The target was a thioesterase superfamily protein from Desulfurispirillum indicum.

Target sequence: MSFQYPVQMRFSDIDAYGHVNNAVFFTYLETARTNFFLQSFRHFLDQGLLFLVAHAECTYRKPIPLCESVNIDMDIAHIGRSSFTITYRIHDGTSLYAEAKTTMVCLEKQSGKPVSIPEELRTLLTEHLTAPA

Starting binder sequence: MSEKYRRLLFFIRDPKEPNKLIMEPFPVPENASNDELLRAVERIRRKYPNSDIEIEYWVGGRFIGEFTVEELREYLRRHR

The two are predicted to dock like this:
């Protein structure tokens, strides 16, 4: 089941060619996943775990319009031992503007070392896993 | 992340794939030397040898600036 998050764009986010600034775009992705995982990330932070981006990429297909109908759909594409990959589709219901992926890593805060994804989170991620695992 | 930690965000674009952007974060220990920062840049340049690289530098959550490799080198020289 995809999680949908409406994009709140500002005019200052658009460059001279009508594209969202690269750094700002990744901030939109961060906001979307934070809203989806808010209680989970807070819960596991109290247990000394961090979830950080290890890699991200975006493929722009067409300029993202400045309008209220733009949304981000999120799904889980892969779940590893200490990592998982979120996919993002930026669209307005009829046009696909961009696709992105972020690979998140679960780290122990004290040591900075990768650790296994907690089972509670693994269950939540699995509920949003797309057909190809 | 601690407000005391620095980080570099590498934005990588292959000119042959202009509609694709890669971002790799590199957290920097508080006491890291400028040489350690520049070695991280060289690692990224070797990993993506045909790509343009732009670097965002952050200190404790505060955005310092967006740099090319040479601009970052000069910034670090001036701000020891």
């Amino acid at each position: 089941m995809s999680f949908q998050y409406p994009v709140q764009m500002r005019f200052s986010d658009i460059d001279a060619y009508g594209h969202v600034n690269n750094a700002v775009f990744f901030t939109y992705l961060e906001t979307a996943r934070t809203n989806f995982f808010l209680q989970s990330f807070r819960h596991f932070l109290d247990q000394g775990l961090l979830f950080l981006v290890a890699h991200a990429e975006c493929t722009y297909r067409k300029p993202i319009p400045l309008c209220e109908s733009v949304n981000i759909d999120m799904d889980i594409a892969h779940i590893g031992r200490s990592s998982f990959t979120i996919t993002y589709r930026i669209h307005d219901g009829t046009s696909l503007y961009a696709e992105a992926k972020t690979t998140m890593v679960c780290l122990e805060k004290q040591s900075g070392k990768p650790v296994s994804i907690p089972e509670e989170l693994r269950t939540l991620l699995t509920e949003h896993l797309t057909a190809p695992a | 992340m601690s407000e005391k930690y620095r980080r570099l965000l590498f934005f990588i674009r292959d000119p042959k794939e202009p509609n694709k952007l890669i971002m790799e974060p590199f957290p920097v220990p508080e006491n890291a030397s400028n040489d350690e920062l520049l070695r991280a840049v060289e690692r990224i340049r070797r990993k993506y040898p045909n790509s343009d690289i732009e670097i965002e530098y952050w200190v404790g959550g505060r955005f310092i600036g967006e740099f090319t490799v040479e601009e970052l080198r000069e910034y670090l020289r001036r701000h020891r």

All structures and binding outcomes described here came from computed predictions of the interface, not from measurement.

The first variant substituted K to Y at position 4 of the binder and P to A at position 25. K4, in a loop, had no steady target contact, while P25, in the second strand, lay against target V53 and A54. Predicted affinity increased, and the variant became the running best. Y4 also lacked a steady contact, but A25 packed against target A54 and formed a backbone hydrogen bond with it. Proline has no amide hydrogen to donate, so its removal plausibly extended the strand pairing, although neither substitution was tested alone.

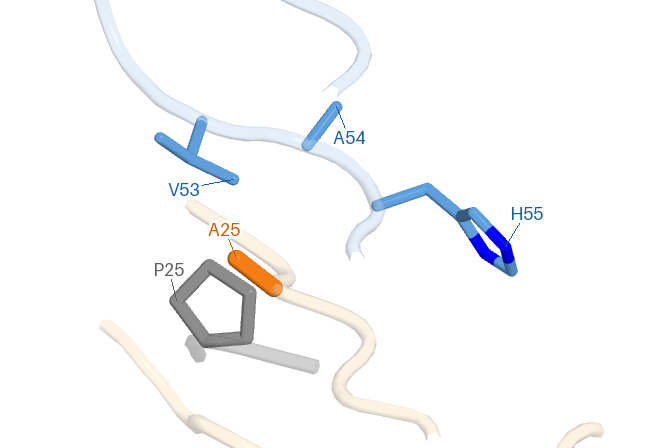
P to A at binder position 25 beside target V53, A54 and H55, with the old side chain gray, the new one orange and target residues blue. Throughout, dashed lines are the polar contacts of just the one model drawn; a bond that most other predictions lack is treated as absent in the text.

The next variant combined S to Q at position 2 with Y to E at position 5. Binder S2 had grazed target K109, and Y5 had grazed target L50. Once these were introduced, the predicted interaction weakened. The variant could not be placed with confidence, so its contacts were unknown. A charged glutamate may have been poorly suited to the nonpolar surface at L50.

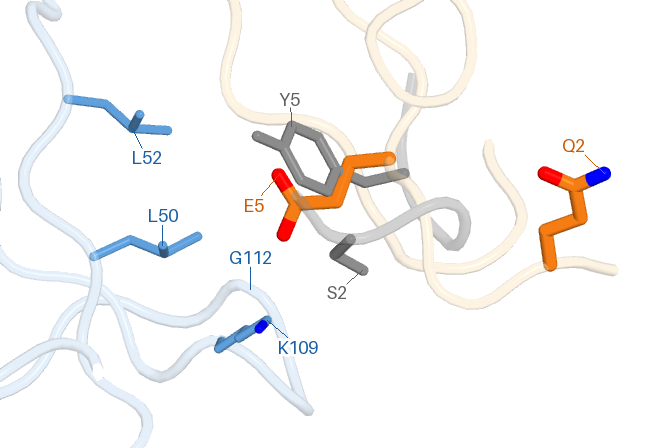
S to Q at position 2 and Y to E at position 5, laid onto the earlier pose near target L50, L52, K109 and G112.

L to F at position 21 was paired with A to Y at position 25. Binder L21 had rested on target N22 and F26 and paired its backbone with C58, while A25 had paired with A54. The predicted verdict was an impaired binder. No reliable pose emerged, but either aromatic ring might have crowded the paired strands.

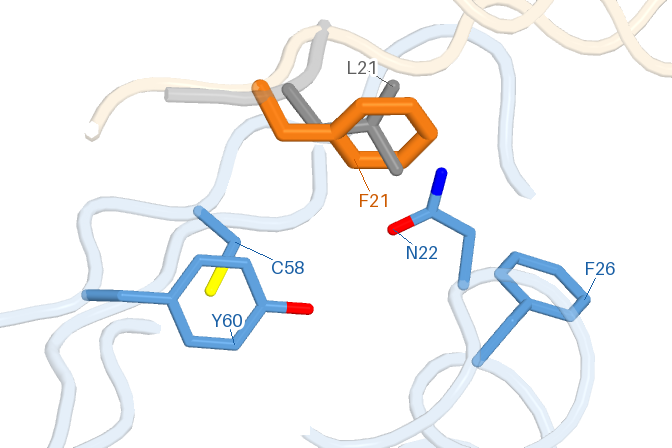
L to F at position 21, with target N22, F26, C58 and Y60.

Another variant carried F to L at position 11 and E to G at position 24. Binder F11, in the first strand, had contacted target F26, and E24, in the second, had contacted target H55. With these swapped in, the design ended up a far weaker binder in the prediction. Its placement was uncertain. Possible causes included the loss of an aromatic contact, the loss of the side chain beside H55, and the tendency of glycine to loosen strands.

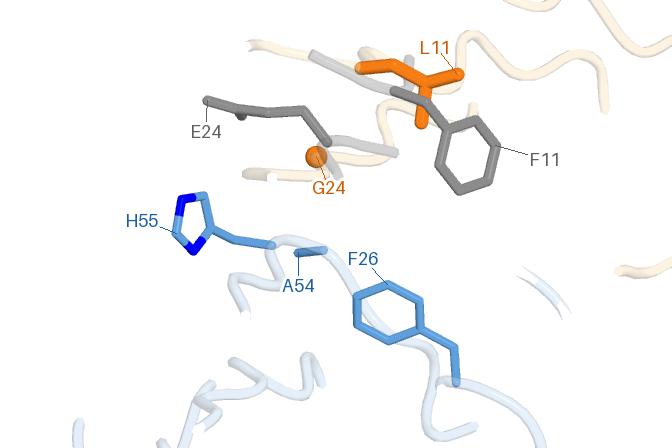
E to G at position 24 and F to L at position 11, with target F26, A54 and H55.

I to N at position 22 was then combined with E to M at position 24. Binder I22 had only brushed target H55, A56 and E57, while E24 lay against H55. For predicted binding, the pair was strongly detrimental. Again no dependable pose was obtained. Asparagine favors strands less than isoleucine does, and methionine lacks the carboxylate that can complement a histidine, so either could have contributed.

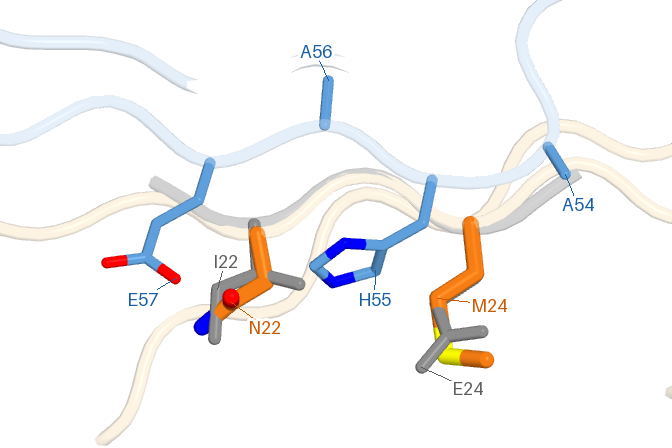
I to N at position 22 and E to M at position 24, with target A54, H55, A56 and E57.

The following variant made E to L at position 24 and A to S at position 25, altering the binder residues that touched target H55 and A54, respectively. The prediction flagged a loss of affinity. Without a trustworthy pose the cause remained open, although this was another case in which replacing E24 accompanied a decline.

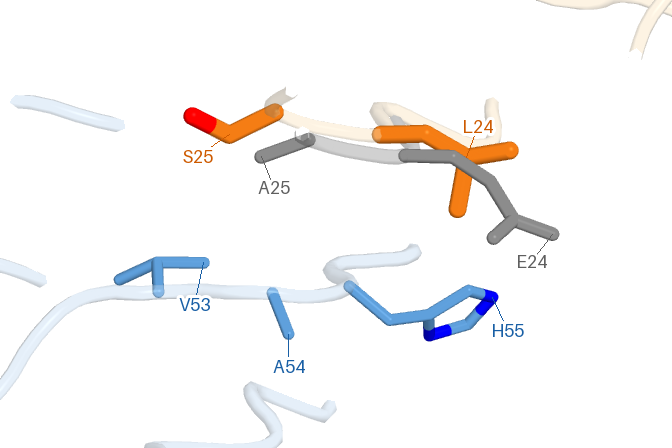
A to S at position 25 and E to L at position 24, with target V53, A54 and H55.

K to H at position 20 was tested with L to H at position 21. Binder K20 had formed a salt bridge with target E57, and L21 had packed against target N22 and F26. Predicted affinity roughly matched that of the running best, which was retained. H20 lay against E57 and hydrogen bonded to target T59 and the C58 backbone. H21 kept the backbone pairing with C58, hydrogen bonded to N22 and touched target Y60. Binder E24 gained a hydrogen bond to target H55, while N19 lost one to the Y60 backbone. The new polar contacts may simply have offset those given up.

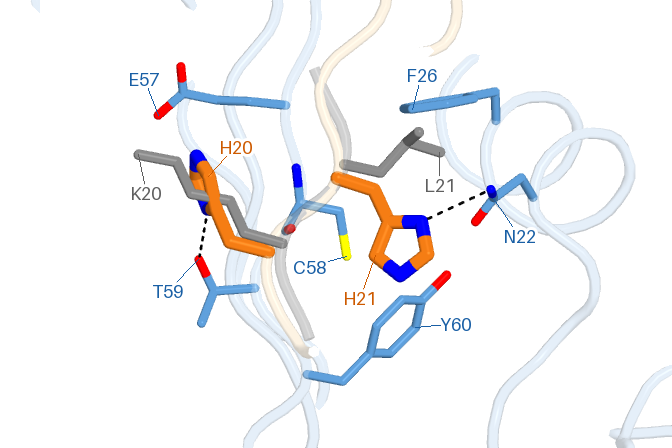
L to H at position 21 and K to H at position 20, with target N22, F26, E57, C58, T59 and Y60.

Y to F at position 5 was next paired with N to H at position 19. Binder Y5 had skimmed target L50, and the loop residue N19 had hydrogen bonded to the backbone of target Y60. With both introduced, the modelled interaction persisted essentially unaltered, and neither was kept. F5 packed against target L50 and G112, and binder Y4 settled against target K109. H19 retained the backbone-to-backbone bond with Y60, which suggested that this link did not require asparagine.

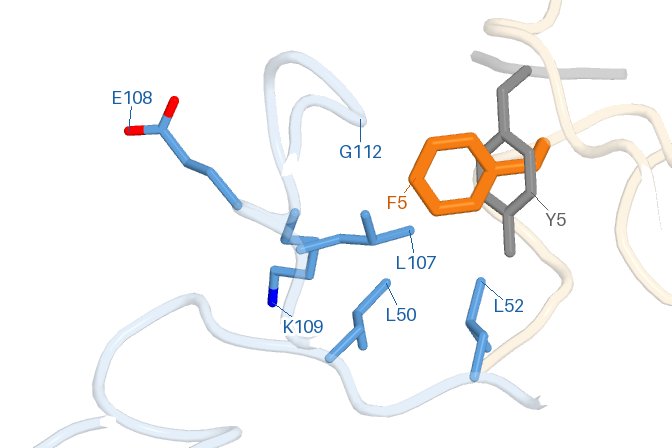
Y to F at position 5, with target L50, L52, L107, K109 and G112.

A further variant joined Y to L at position 5 with L to Q at position 21. The old binder residues had lightly touched target L50 and packed against target N22 and F26, respectively. The computed verdict was an improved binder, which became the running best. L5 made light contact with target L50, L52, L107 and G112. Q21 preserved the backbone pairing with C58 and hydrogen bonded to N22, while binder E24 gained a hydrogen bond to target H55. Leucine plausibly suited the nonpolar patch and glutamine the amide of N22, but their contributions could not be separated.

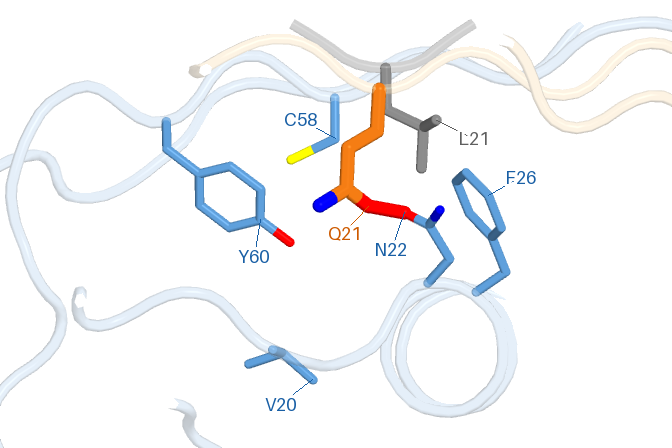
L to Q at position 21, with target V20, N22, F26, C58 and Y60.

On this background, L to F at position 5 was combined with E to Y at position 24. Binder L5 had lightly touched the patch around target L50, and E24 had both packed against and hydrogen bonded to target H55. Swapping these in gave a weaker predicted binder. F5 rested on target L50 and G112, and binder M1 reached L50, but Y24 touched H55 without a hydrogen bond. Since F5 had appeared earlier in a neutral variant, the loss of glutamate was the likelier cause.

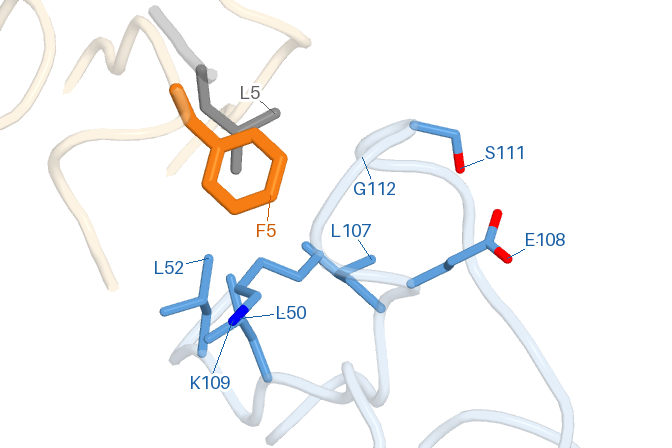
L to F at position 5, with target L50, L52, L107, K109 and G112.

Y to V at position 4 was tried with M to I at position 23. Binder Y4 had grazed target K109, while M23 had packed against target F26, V53 and A56 and paired its backbone with A56. These substitutions were detrimental to predicted binding. V4 made no steady contact, and I23 kept the backbone bond but packed only against F26. A side chain branched close to the backbone may have fitted this site less well than a long, flexible one.

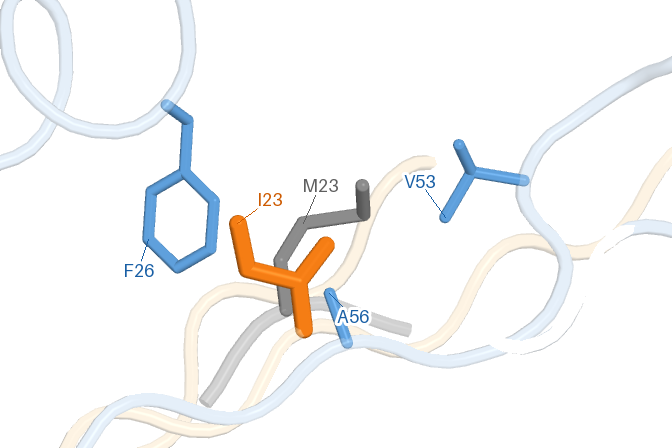
M to I at position 23, with target F26, V53 and A56.

S to Y at position 2 was paired with P to L at position 18, both in binder loops. S2 had brushed target L50, and P18 had no steady partner. The prediction indicated little change in affinity, and the running best stood. Y2 packed against target L52, while L18 made no lasting contact. Binder M1 and P27 reached target L50 and L107, respectively, but the salt bridge from binder K20 to target E57 disappeared, perhaps cancelling the added packing.

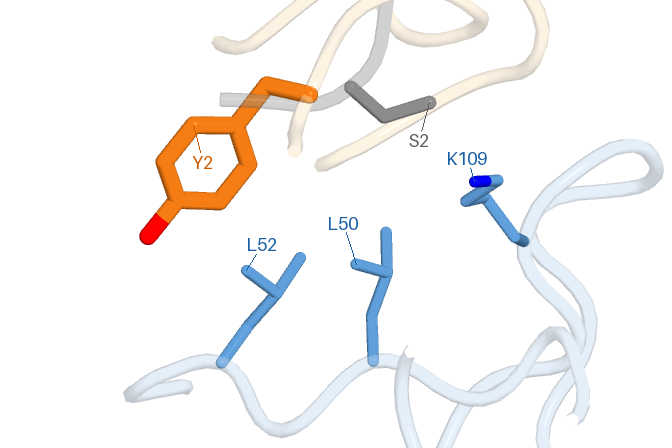
S to Y at position 2, with target L50, L52 and K109.

The next variant altered the first strand, with F to S at position 11 and R to I at position 13. In the running best, F11 lay against target N22, and R13 had no steady contact. Predicted affinity decreased. Neither new residue engaged the target consistently. Together with the earlier leucine variant, this suggested a role for the ring at position 11, either at the interface or in supporting the binder's fold.

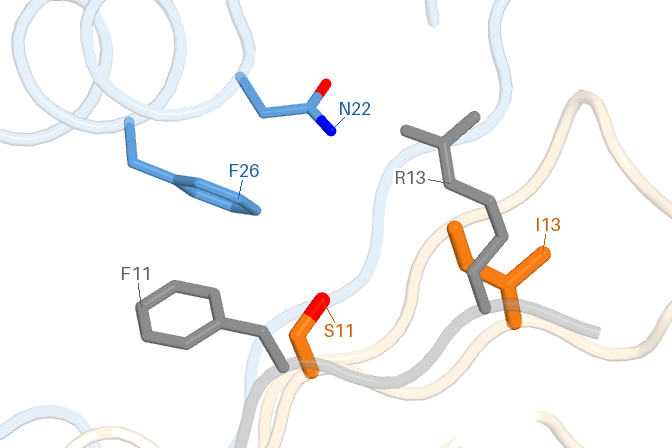
F to S at position 11 and R to I at position 13, with target N22 and F26.

M to Q at position 23 was combined with P to V at position 27. Binder M23 had contacted target F26, V53 and A56, whereas P27 had no stable partner. Once these were introduced, the predicted interaction strengthened greatly, and the variant became the running best. Q23 kept the F26 contact and the backbone bond to A56, and V27 packed against target L52. Elsewhere, binder L5 settled on target G112, K20 packed against E57 and Q21 hydrogen bonded to Y60, while A25 no longer packed against A54. Q23 packed no more widely than I23 had, so the gain may have owed more to valine, which favors strands and supplied a nonpolar contact, although it was not tested alone.

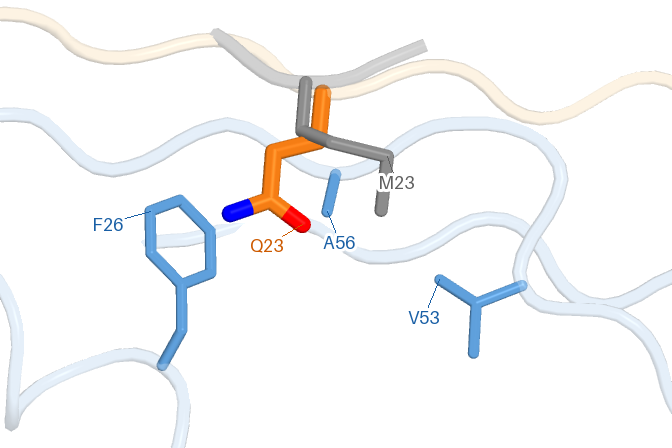
M to Q at position 23, with target F26, V53 and A56.

A to G at position 25 was then paired with K to G at position 47. Binder A25 had packed against target L52 and paired with A54, while K47, in the first helix, had grazed target H55. The predicted verdict was an impaired binder. G25 kept the backbone bond, but neither it nor V27 packed against L52, which binder R7 now touched. G47 made no steady contact. The alanine methyl group may have helped seat the strand, though glycine could also have destabilized the helix.

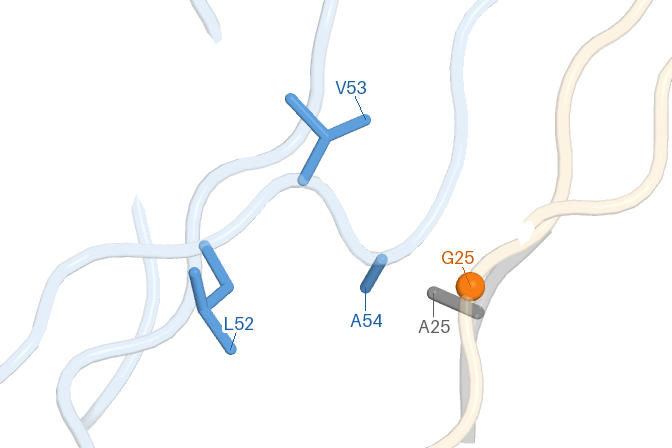
A to G at position 25, with target L52, V53 and A54.

Y to H at position 4 was tested with P to K at position 29. Binder Y4 had rested on target Q110, and P29 on target S111. With these swapped in, the binder was predicted to be weaker. H4 packed against target K109 and Q110 and hydrogen bonded to their backbones, but K29 only grazed S111, and binder S2 lost its hydrogen bond to the K109 backbone. The new bonds apparently did not compensate for the looser contacts along this target loop.

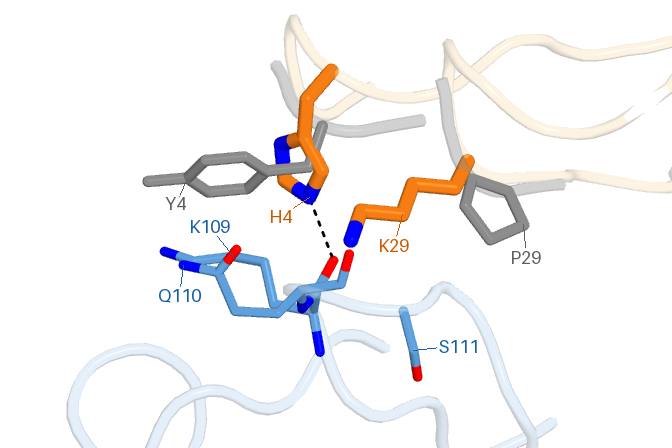
Y to H at position 4 and P to K at position 29, with target K109, Q110 and S111.

I to V at position 12 was combined with E to D at position 42, in the binder's first strand and first helix. Neither old residue had a steady target contact. For predicted binding, the pair was about neutral and was not retained. The new residues also made no steady contact, consistent with conservative changes outside the interface.

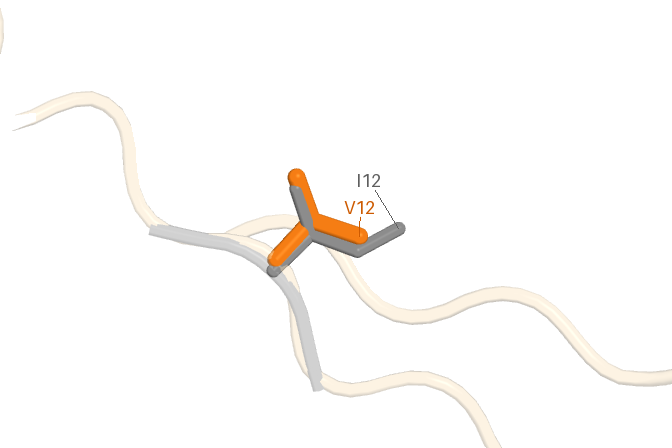
I to V at position 12, with no target residue close enough to be drawn.

The best design overall carried Y4, L5, Q21, Q23, A25 and V27. Its interface was modelled with confidence, and it was predicted to bind far better than the starting design.

Final binder sequence: MSEYLRRLLFFIRDPKEPNKQIQEAFVVPENASNDELLRAVERIRRKYPNSDIEIEYWVGGRFIGEFTVEELREYLRRHR

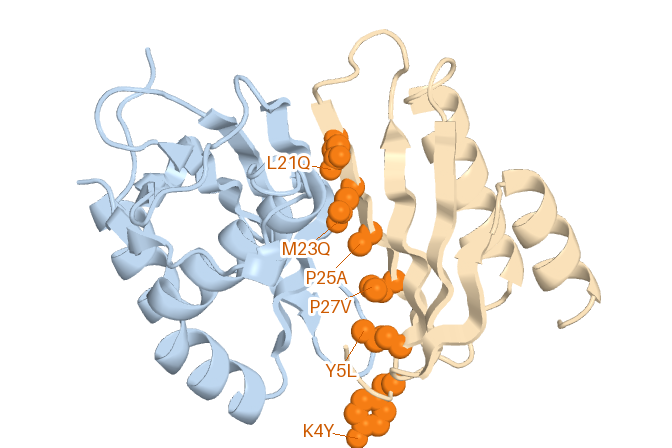
The final complex, with the target pale blue, the binder pale orange and side chains that differ from the start as orange spheres.

The predictions favored a binder that paired with the target's strand, through backbone bonds from binder positions 19, 21, 23 and 25 to target Y60, C58, A56 and A54. Along this stretch they favored lysine at 20 opposite E57, a polar glutamine at 21 near N22 and Y60, an unbranched glutamine at 23 against F26, and glutamate at 24 beside H55. Modest nonpolar side chains were preferred at the far end, with alanine at 25 and valine at 27 against target L52, and leucine at 5 against G112. Binder S2, Y4 and P29 held the target loop from K109 to S111.

Because the substitutions came in pairs, these preferences remained inferences. The predictions argued against replacing binder E24, F11 or Y4, and against asparagine at 22, isoleucine at 23, glutamate at 5 or lysine at 29. At position 25, proline, glycine, serine and tyrosine all appeared in designs with weaker predicted binding than their alanine counterparts.